# Reshaping a minibinder against an archaeal TIGR00725 family protein

The target, an archaeal TIGR00725 family protein: MRKPIVTVFGSNDLSEAPEVEVLCEDLGRAIVDLGCRVACGGLGGSMTAVCRGAQSSQTYQSGDTIGILPMEDADLANPHVDVVIPTGLGLFRNMLVARAGDVCIAVRGGSGTLSEVAFAWQINKPVASLSSTGGWATELAGSRLDHRREGEEVTDLPDVEAAKLWITEVLRL

The 66-residue starting binder: RRRRRRRRLNAYLIDDDDDLTPEELADAWEDFFEALNRRRGRRRRLTRDQRDYLDILRDPIRRRRR

Structure prediction before any mutation:
Amino acid sequence: MRKPIVTVFGSNDLSEAPEVEVLCEDLGRAIVDLGCRVACGGLGGSMTAVCRGAQSSQTYQSGDTIGILPMEDADLANPHVDVVIPTGLGLFRNMLVARAGDVCIAVRGGSGTLSEVAFAWQINKPVASLSSTGGWATELAGSRLDHRREGEEVTDLPDVEAAKLWITEVLRL
Amino acid sequence: RRRRRRRRLNAYLIDDDDDLTPEELADAWEDFFEALNRRRGRRRRLTRDQRDYLDILRDPIRRRRR
């Protein structure tokens, strides 16, 4: 069986929310501690932090961090991505980031994060957000994005401990 | 070192879509869907799934105001 993938959505810039960087590192470490791989957009900010956190896990193995880049140049990935997928799809690469995950978690984020959450929702992926992190992650927590998934919501995760429990439950680890 | 490449002038050249508002992002996706549908010979400008996705981008909070 292949390792499960947890996709993390988040912005390329955390300069205005440095506390979220630590939370991303904790999340990445927790994902790998649970025996999962991390997938992300492969760039800076939250994407770098979550990959760096994943690599800090005592059970980390090469291949546990996956970056799906909007550019064609693999060398533009942050230094913590083990598997670089340079798509050249620009804006449209976000669909692949959402599809890569067995579950998806949003952290803070701007319109790109909103786009990825919307894709995850539309394709019936389990999707949650870290509601303490601001941005669209805060706004979308607990919400229904449309009528498509009756009785469901973007799962509200107040912290990384809640994320660990949710990942374990949804993936039946 | 990789060769220098010409920049594309469309959404394929956007590296950080957080530089776009949700409306601008939705407009870019709409143009993409319309072009895709034309290339595939579809009669509709947008499929229902494509329209639903654009609706979420343009007003994700509206459905929560109850």

The binder's long loop and first helix cover a greasy patch formed by target Leu91, Phe92 and Met95. Its second helix lies across target Leu114, Ser115, Ala118 and Phe119, reaching Trp136 and Arg148. All structures and outcomes here are computed, with no experiment behind them. Each candidate is built from, and compared with, the best design so far: the incumbent.

## The two helices

The first candidate changes arginine 2 to lysine, aspartate 49 to tryptophan, tyrosine 53 to arginine and arginine 64 to lysine. For this variant, predicted binding deteriorates sharply. No reliable complex emerges. In the incumbent, Asp49 pairs with target Arg148, while Tyr53 hydrogen-bonds to target Ser115 and rests against Ala118 and Phe119. Arginine seems ill-suited to that nonpolar surface, but four replacements share the blame.

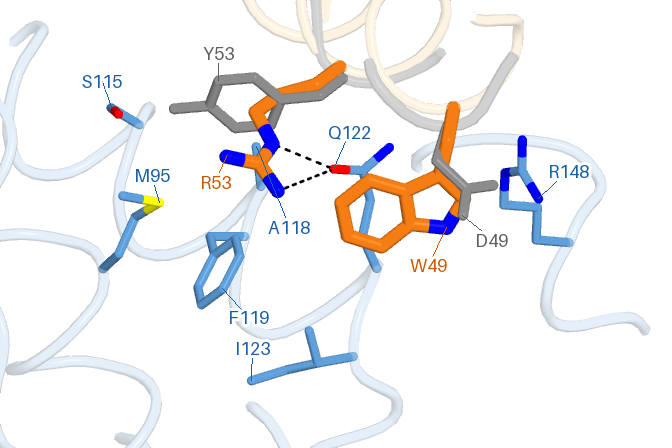
Tyrosine 53 to arginine and aspartate 49 to tryptophan near target Ser115, Phe119 and Arg148, with old side chains gray, new ones orange and target residues blue. Each close-up shows one of several predicted models, with close polar atoms joined by dashes; the description keeps to bonds found in a majority of the models.

On the matter of tryptophan 29 to phenylalanine, in the first helix, predicted binding improves. Tryptophan touches target Phe92 and Met95; phenylalanine keeps both and adds Leu91. The smaller, purely hydrocarbon ring may settle better into this patch, although binder Asp17 and Pro22 lose contacts with target Ser111. This becomes the incumbent.

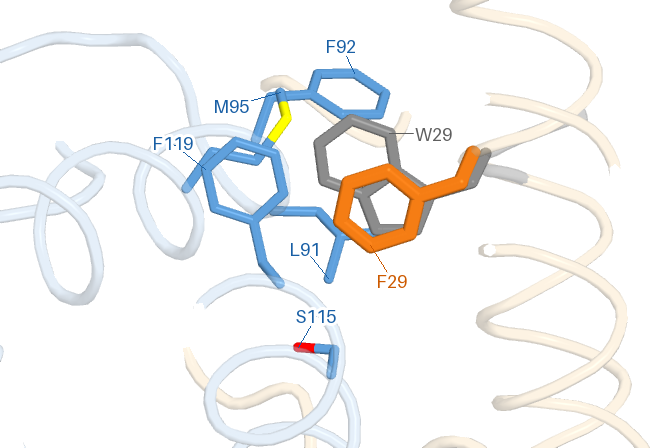
Tryptophan 29 to phenylalanine beside target Leu91, Phe92 and Met95.

## The loop and its neighboring helices

After threonine 21 to phenylalanine, modelled binding is greatly reduced. Thr21 only grazes target Ser111, so contacts hardly explain why the variant cannot be placed with confidence. Threonine just ahead of a helix often caps it with a hydrogen bond, a possible role that phenylalanine cannot fill.

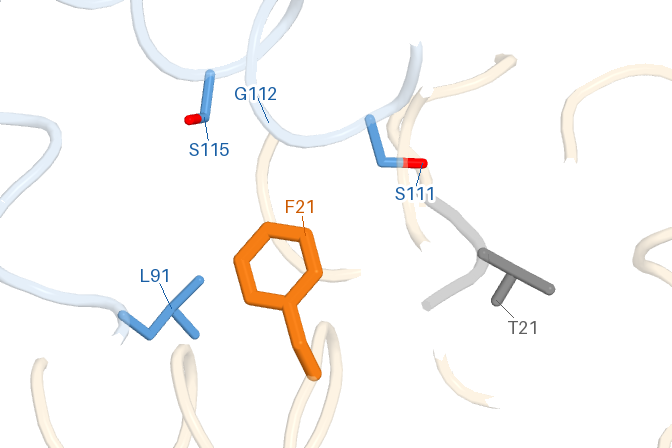
Threonine 21 to phenylalanine, overlaid on the incumbent's pose near target Ser111 and Gly112.

Aspartate 16 to proline, phenylalanine 29 to leucine, phenylalanine 32 to arginine and tyrosine 53 to glutamate together raise a flag: a large predicted affinity loss. The binding geometry becomes uncertain. Asp16 had hydrogen-bonded to target Asn12, both phenylalanines had covered Phe92 and Met95, and Tyr53 had covered Ala118 and Phe119. Trading rings for charges on greasy surfaces is a plausible cause.

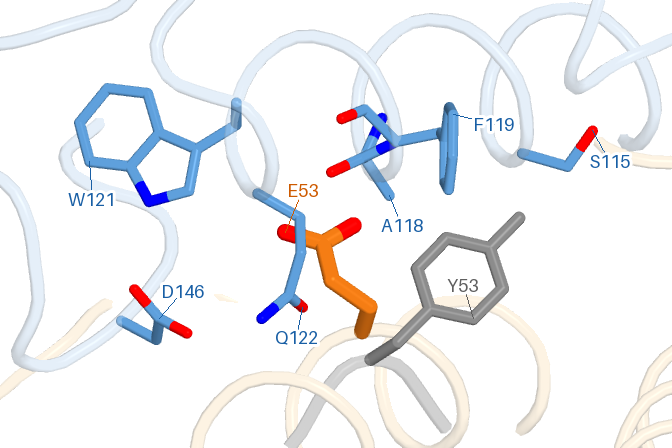
Tyrosine 53 to glutamate, overlaid on the incumbent's pose near target Ser115, Ala118 and Phe119.

Next come tyrosine 12 to histidine, isoleucine 14 to valine, leucine 20 to phenylalanine and threonine 21 to serine, and the result is a much looser predicted binder. His12 makes a backbone hydrogen bond with target Gly90 but gives up tyrosine's packing on Leu89 and Phe92. Phe20 loses leucine's contact with target Leu91, while positions 14 and 21 remain peripheral. Thinner hydrophobic coverage may outweigh the new bond.

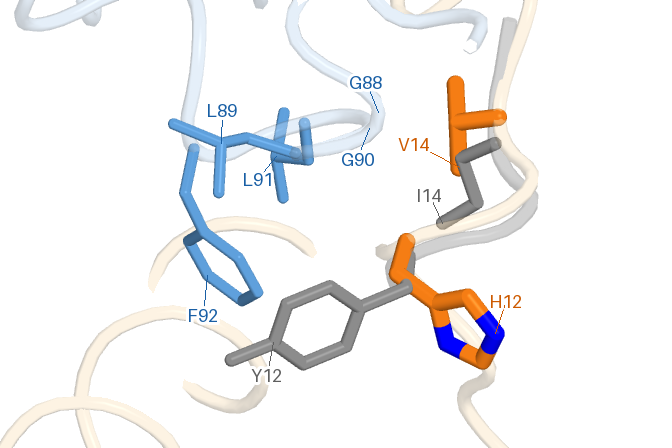
Tyrosine 12 to histidine and isoleucine 14 to valine along target Leu89, Gly90, Leu91 and Phe92.

With proline 22 to leucine, leucine 25 to glutamate, aspartate 52 to asparagine and isoleucine 61 to valine in place, the binder is predicted to underperform the incumbent badly. No convincing arrangement is found. Glu25 would bring a charge to where leucine meets target Leu91, and Asn52 cannot keep the salt bridge to Arg148. Pro22 and Ile61 had touched target Leu114 and Trp136, respectively. The individual costs cannot be separated.

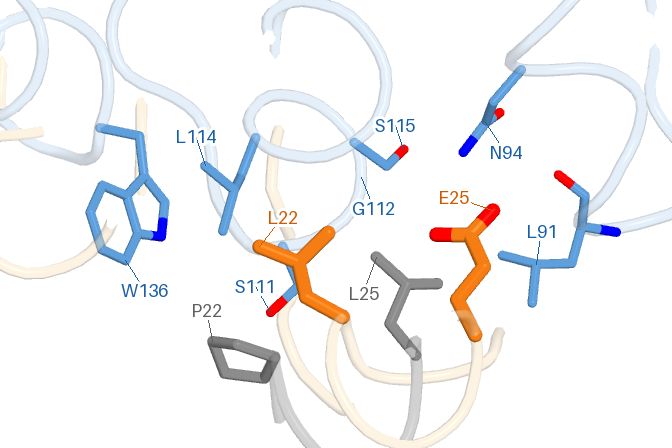
Leucine 25 to glutamate and proline 22 to leucine, overlaid on the incumbent's pose near target Leu91, Ser111 and Leu114.

## Around the Leu91 and Phe92 patch

For the variant with tyrosine 12 to phenylalanine, leucine 25 to valine, arginine 44 to asparagine and proline 60 to alanine, predicted binding improves. Phe12 keeps tyrosine's contacts with target Leu89 and Phe92, so the hydroxyl looks dispensable. Val25 retains target Leu91 and Ser111 but drops Ser115, Ala60 only brushes the Leu114 and Trp136 that proline pressed against, and position 44 stays off the interface.

Elsewhere, binder Pro22 trades target Leu114 for Ser111 and Trp136, Tyr53 gains Gln122, Leu20 leaves Leu91, and Asp49 loses its salt bridge. The binder may seat better overall, but no single replacement can claim the credit. All four carry forward in the new incumbent.

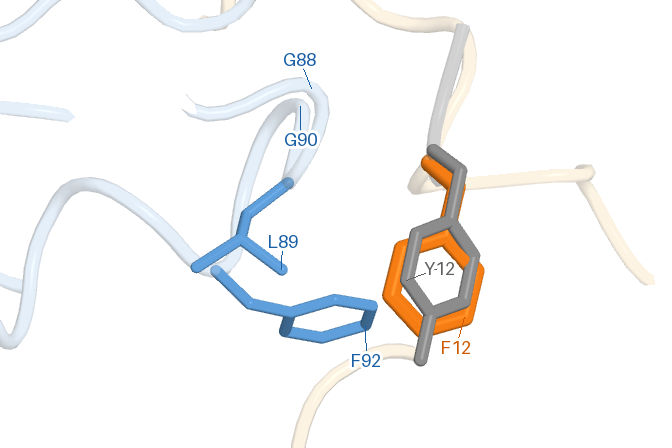
Tyrosine 12 to phenylalanine beside target Leu89 and Phe92.

As for phenylalanine 32 to tryptophan, predicted binding is essentially unaffected. Both rings lie against target Phe92 and Met95, so this first-helix position appears to have room for a larger aromatic without profiting from it. Phe32 stays.

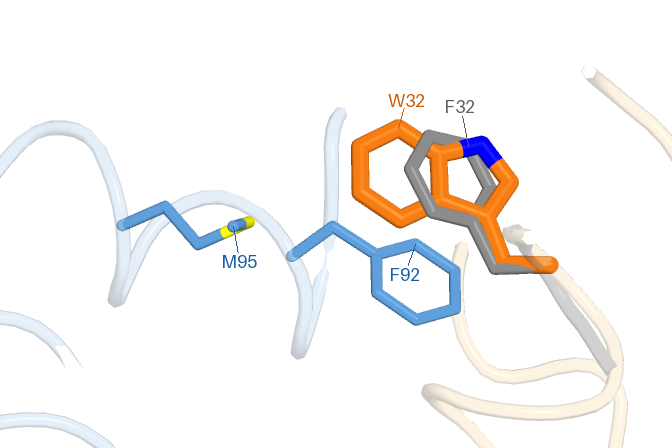
Phenylalanine 32 to tryptophan against target Phe92 and Met95.

After aspartate 15 to threonine, modelled binding is about the same. This loop residue keeps its contact with target Met71 and adds Pro70, suggesting that neither the charge nor the extra contact matters much. Asp15 is retained.

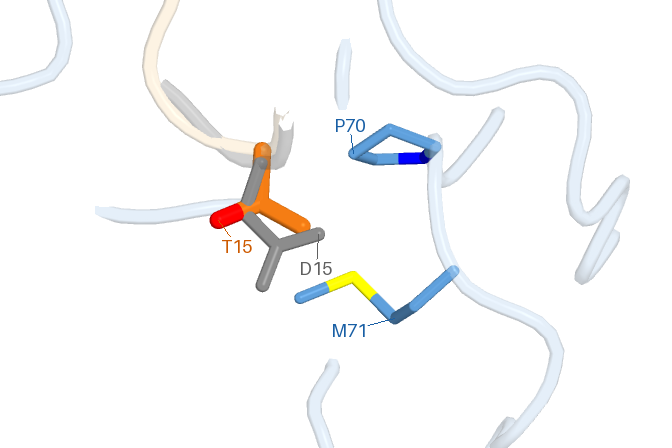
Aspartate 15 to threonine next to target Pro70 and Met71.

Isoleucine 14 to valine, now alone, registers as a likely neutral change for predicted affinity. Either side chain merely skims target Pro70, Gly90 and Leu91. The incumbent keeps isoleucine, and the earlier loss involving Val14 probably came from its companion replacements.

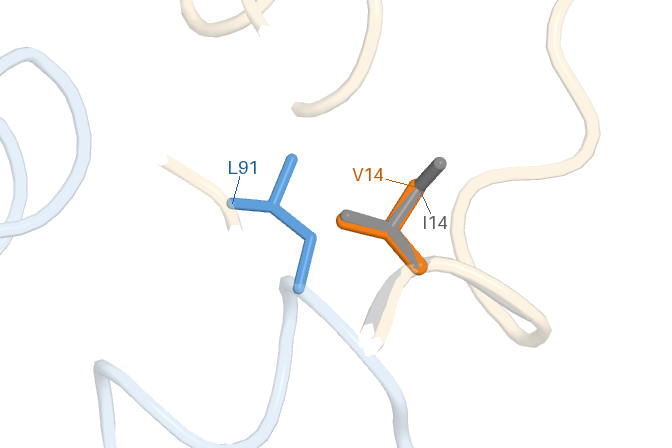
Isoleucine 14 to valine near target Leu91.

## Along the second helix

Here the replacement is arginine 64 to tyrosine, and the result is about as tight a predicted binder as the incumbent. Near the helix's end, tyrosine keeps arginine's contacts with target Trp136 and Glu139, adds Leu140 and hydrogen-bonds to Ser143. Binder Pro22 loses target Trp136, however, which may offset the gains. Arg64 remains.

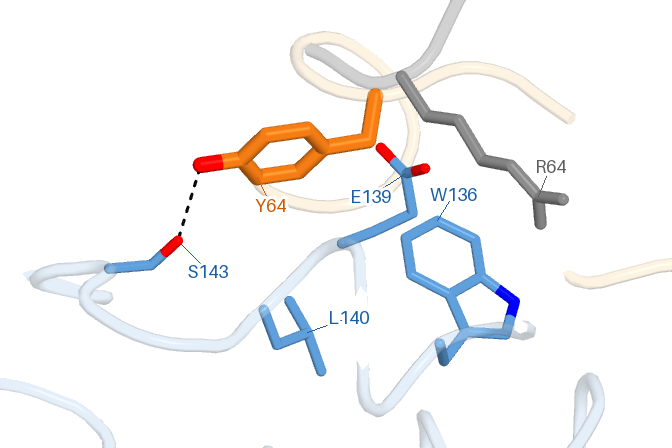
Arginine 64 to tyrosine among target Trp136, Glu139, Leu140 and Ser143.

With proline 22 to leucine, aspartate 52 to tyrosine, tyrosine 53 to threonine and arginine 63 to leucine, the binder falls far below the incumbent in predicted binding. The modelled complex is unreliable. Threonine is probably too short to span target Ser115, Ala118, Phe119 and Gln122 as Tyr53 does. Yet Pro22's packing and Asp52's salt bridge are also at stake, while Arg63 had scarcely met the target.

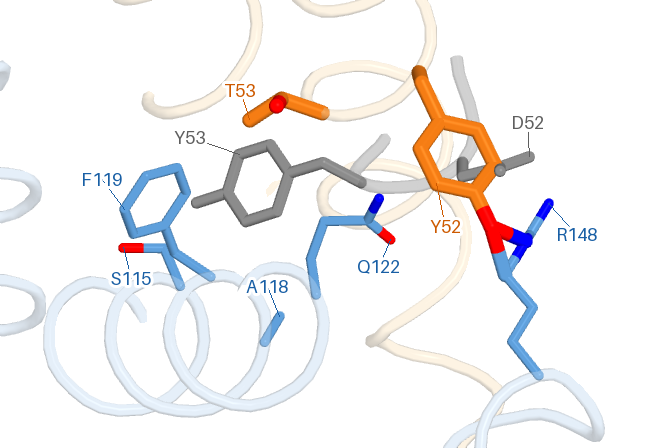
Tyrosine 53 to threonine and aspartate 52 to tyrosine near target Ser115, Phe119, Gln122 and Arg148.

For the aspartate 52 to phenylalanine variant, predicted binding persists roughly unchanged. The salt bridge to target Arg148 gives way to a ring packed against the same residue. Aromatic rings can pair favorably with arginine, so one interaction may substitute for the other. Asp52 stays.

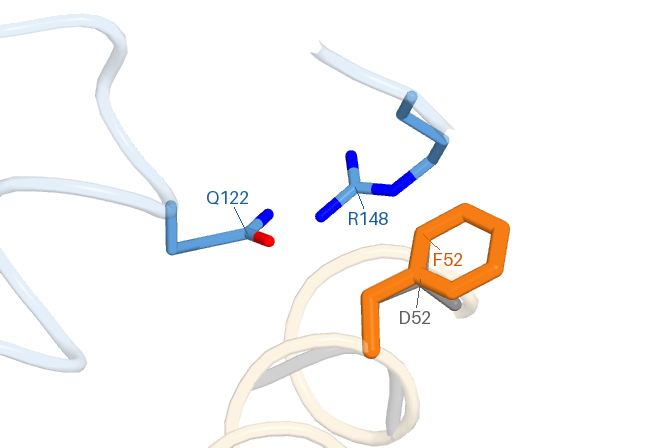
Aspartate 52 to phenylalanine beside target Gln122 and Arg148.

## The loop and the start of the first helix

On the matter of alanine 11 to serine, aspartate 17 to asparagine, alanine 28 to glutamate and leucine 57 to lysine, predicted binding suffers heavily. The binder finds no dependable placement. Ala11 had nestled against target Leu91 and Phe92, with Ala28 at their fringe; Asp17 had hydrogen-bonded to Asn94; and Leu57 had covered Leu114, Ser115 and Ala118. Making three nonpolar positions polar or charged is a likely contributor.

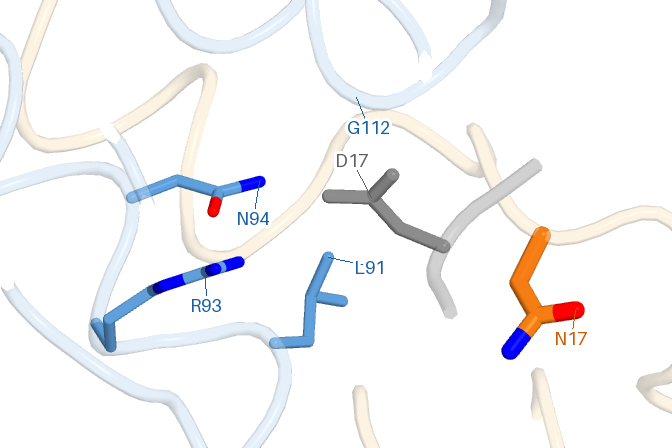
Aspartate 17 to asparagine, overlaid on the incumbent's pose near target Leu91, Asn94 and Gly112.

After proline 22 to leucine on its own, modelled binding is greatly reduced. Leucine keeps target Ser111 and Trp136, adding Leu114 and a backbone hydrogen bond to Ser111. Other contacts appear too, but binder Tyr53 and Ile56 lose target Gln122, and Leu57 loses Ala118. Proline's compact, rigid ring may help seat both helices. This replacement could also account for the two earlier losses that included it.

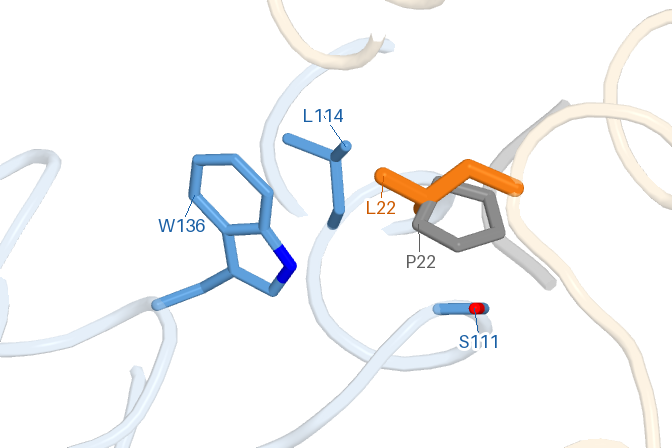
Proline 22 to leucine among target Ser111, Leu114 and Trp136.

Phenylalanine 12 to methionine, isoleucine 14 to glutamate, threonine 21 to tyrosine and proline 22 to isoleucine together raise a flag: a steep drop in predicted affinity. Ile22 adds target Leu114 and Tyr21 still only brushes Ser111, but the binder shifts. Met12 and Glu14 make no lasting contact, and Ala11 loses its backbone bond to target Leu91 along with its packing. The loop appears to come unmoored, though the responsible replacement is unclear.

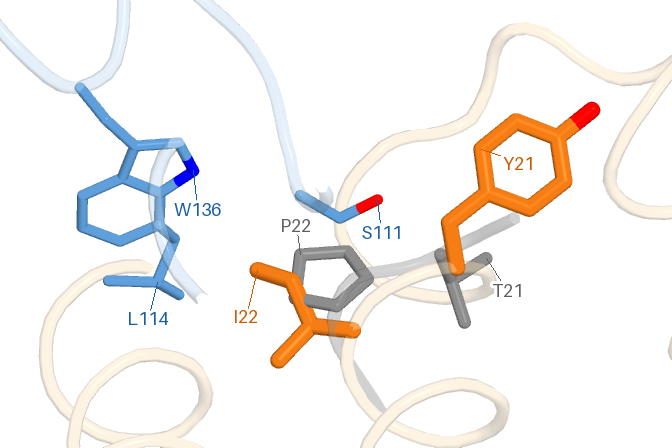
Proline 22 to isoleucine and threonine 21 to tyrosine near target Ser111, Leu114 and Trp136.

## What this target wants

The best design carries Phe12, Val25, Phe29, Asn44 and Ala60, and has a confidently modelled interface with far better predicted binding than the start.

Its sequence: RRRRRRRRLNAFLIDDDDDLTPEEVADAFEDFFEALNRRRGRRNRLTRDQRDYLDILRDAIRRRRR

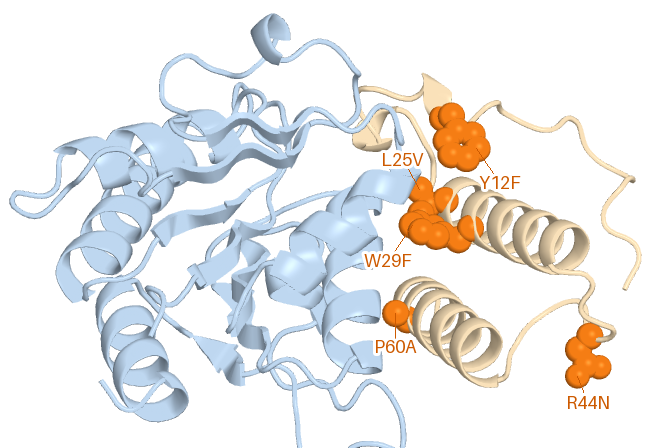
The whole final complex, with the target pale blue, the binder pale orange and side chains that differ from the start as orange spheres.

The predictions favor nonpolar coverage of target Leu89, Leu91, Phe92 and Met95: small Ala11 with its backbone bond, aromatic rings at binder positions 12, 29, 32 and 33, and an aliphatic residue at 25. Phenylalanine over tryptophan at 29 is the only gain traced to one replacement. Binder Asp17 adds a hydrogen bond to target Asn94.

On the second helix, they favor keeping Tyr53, Ile56 and Leu57 around target Ala118, although Tyr53 and Leu57 are only ever replaced in groups and Ile56 never is. Binder positions 14, 15, 52 and 64 tolerate the single replacements tried, without benefit.

Above all, the predictions favor retaining Thr21 and Pro22 where the first helix begins. Bulky replacements there are the clearest thing to avoid, followed by charges on the hydrophobic faces. Extra contacts alone do not make a better predicted binder.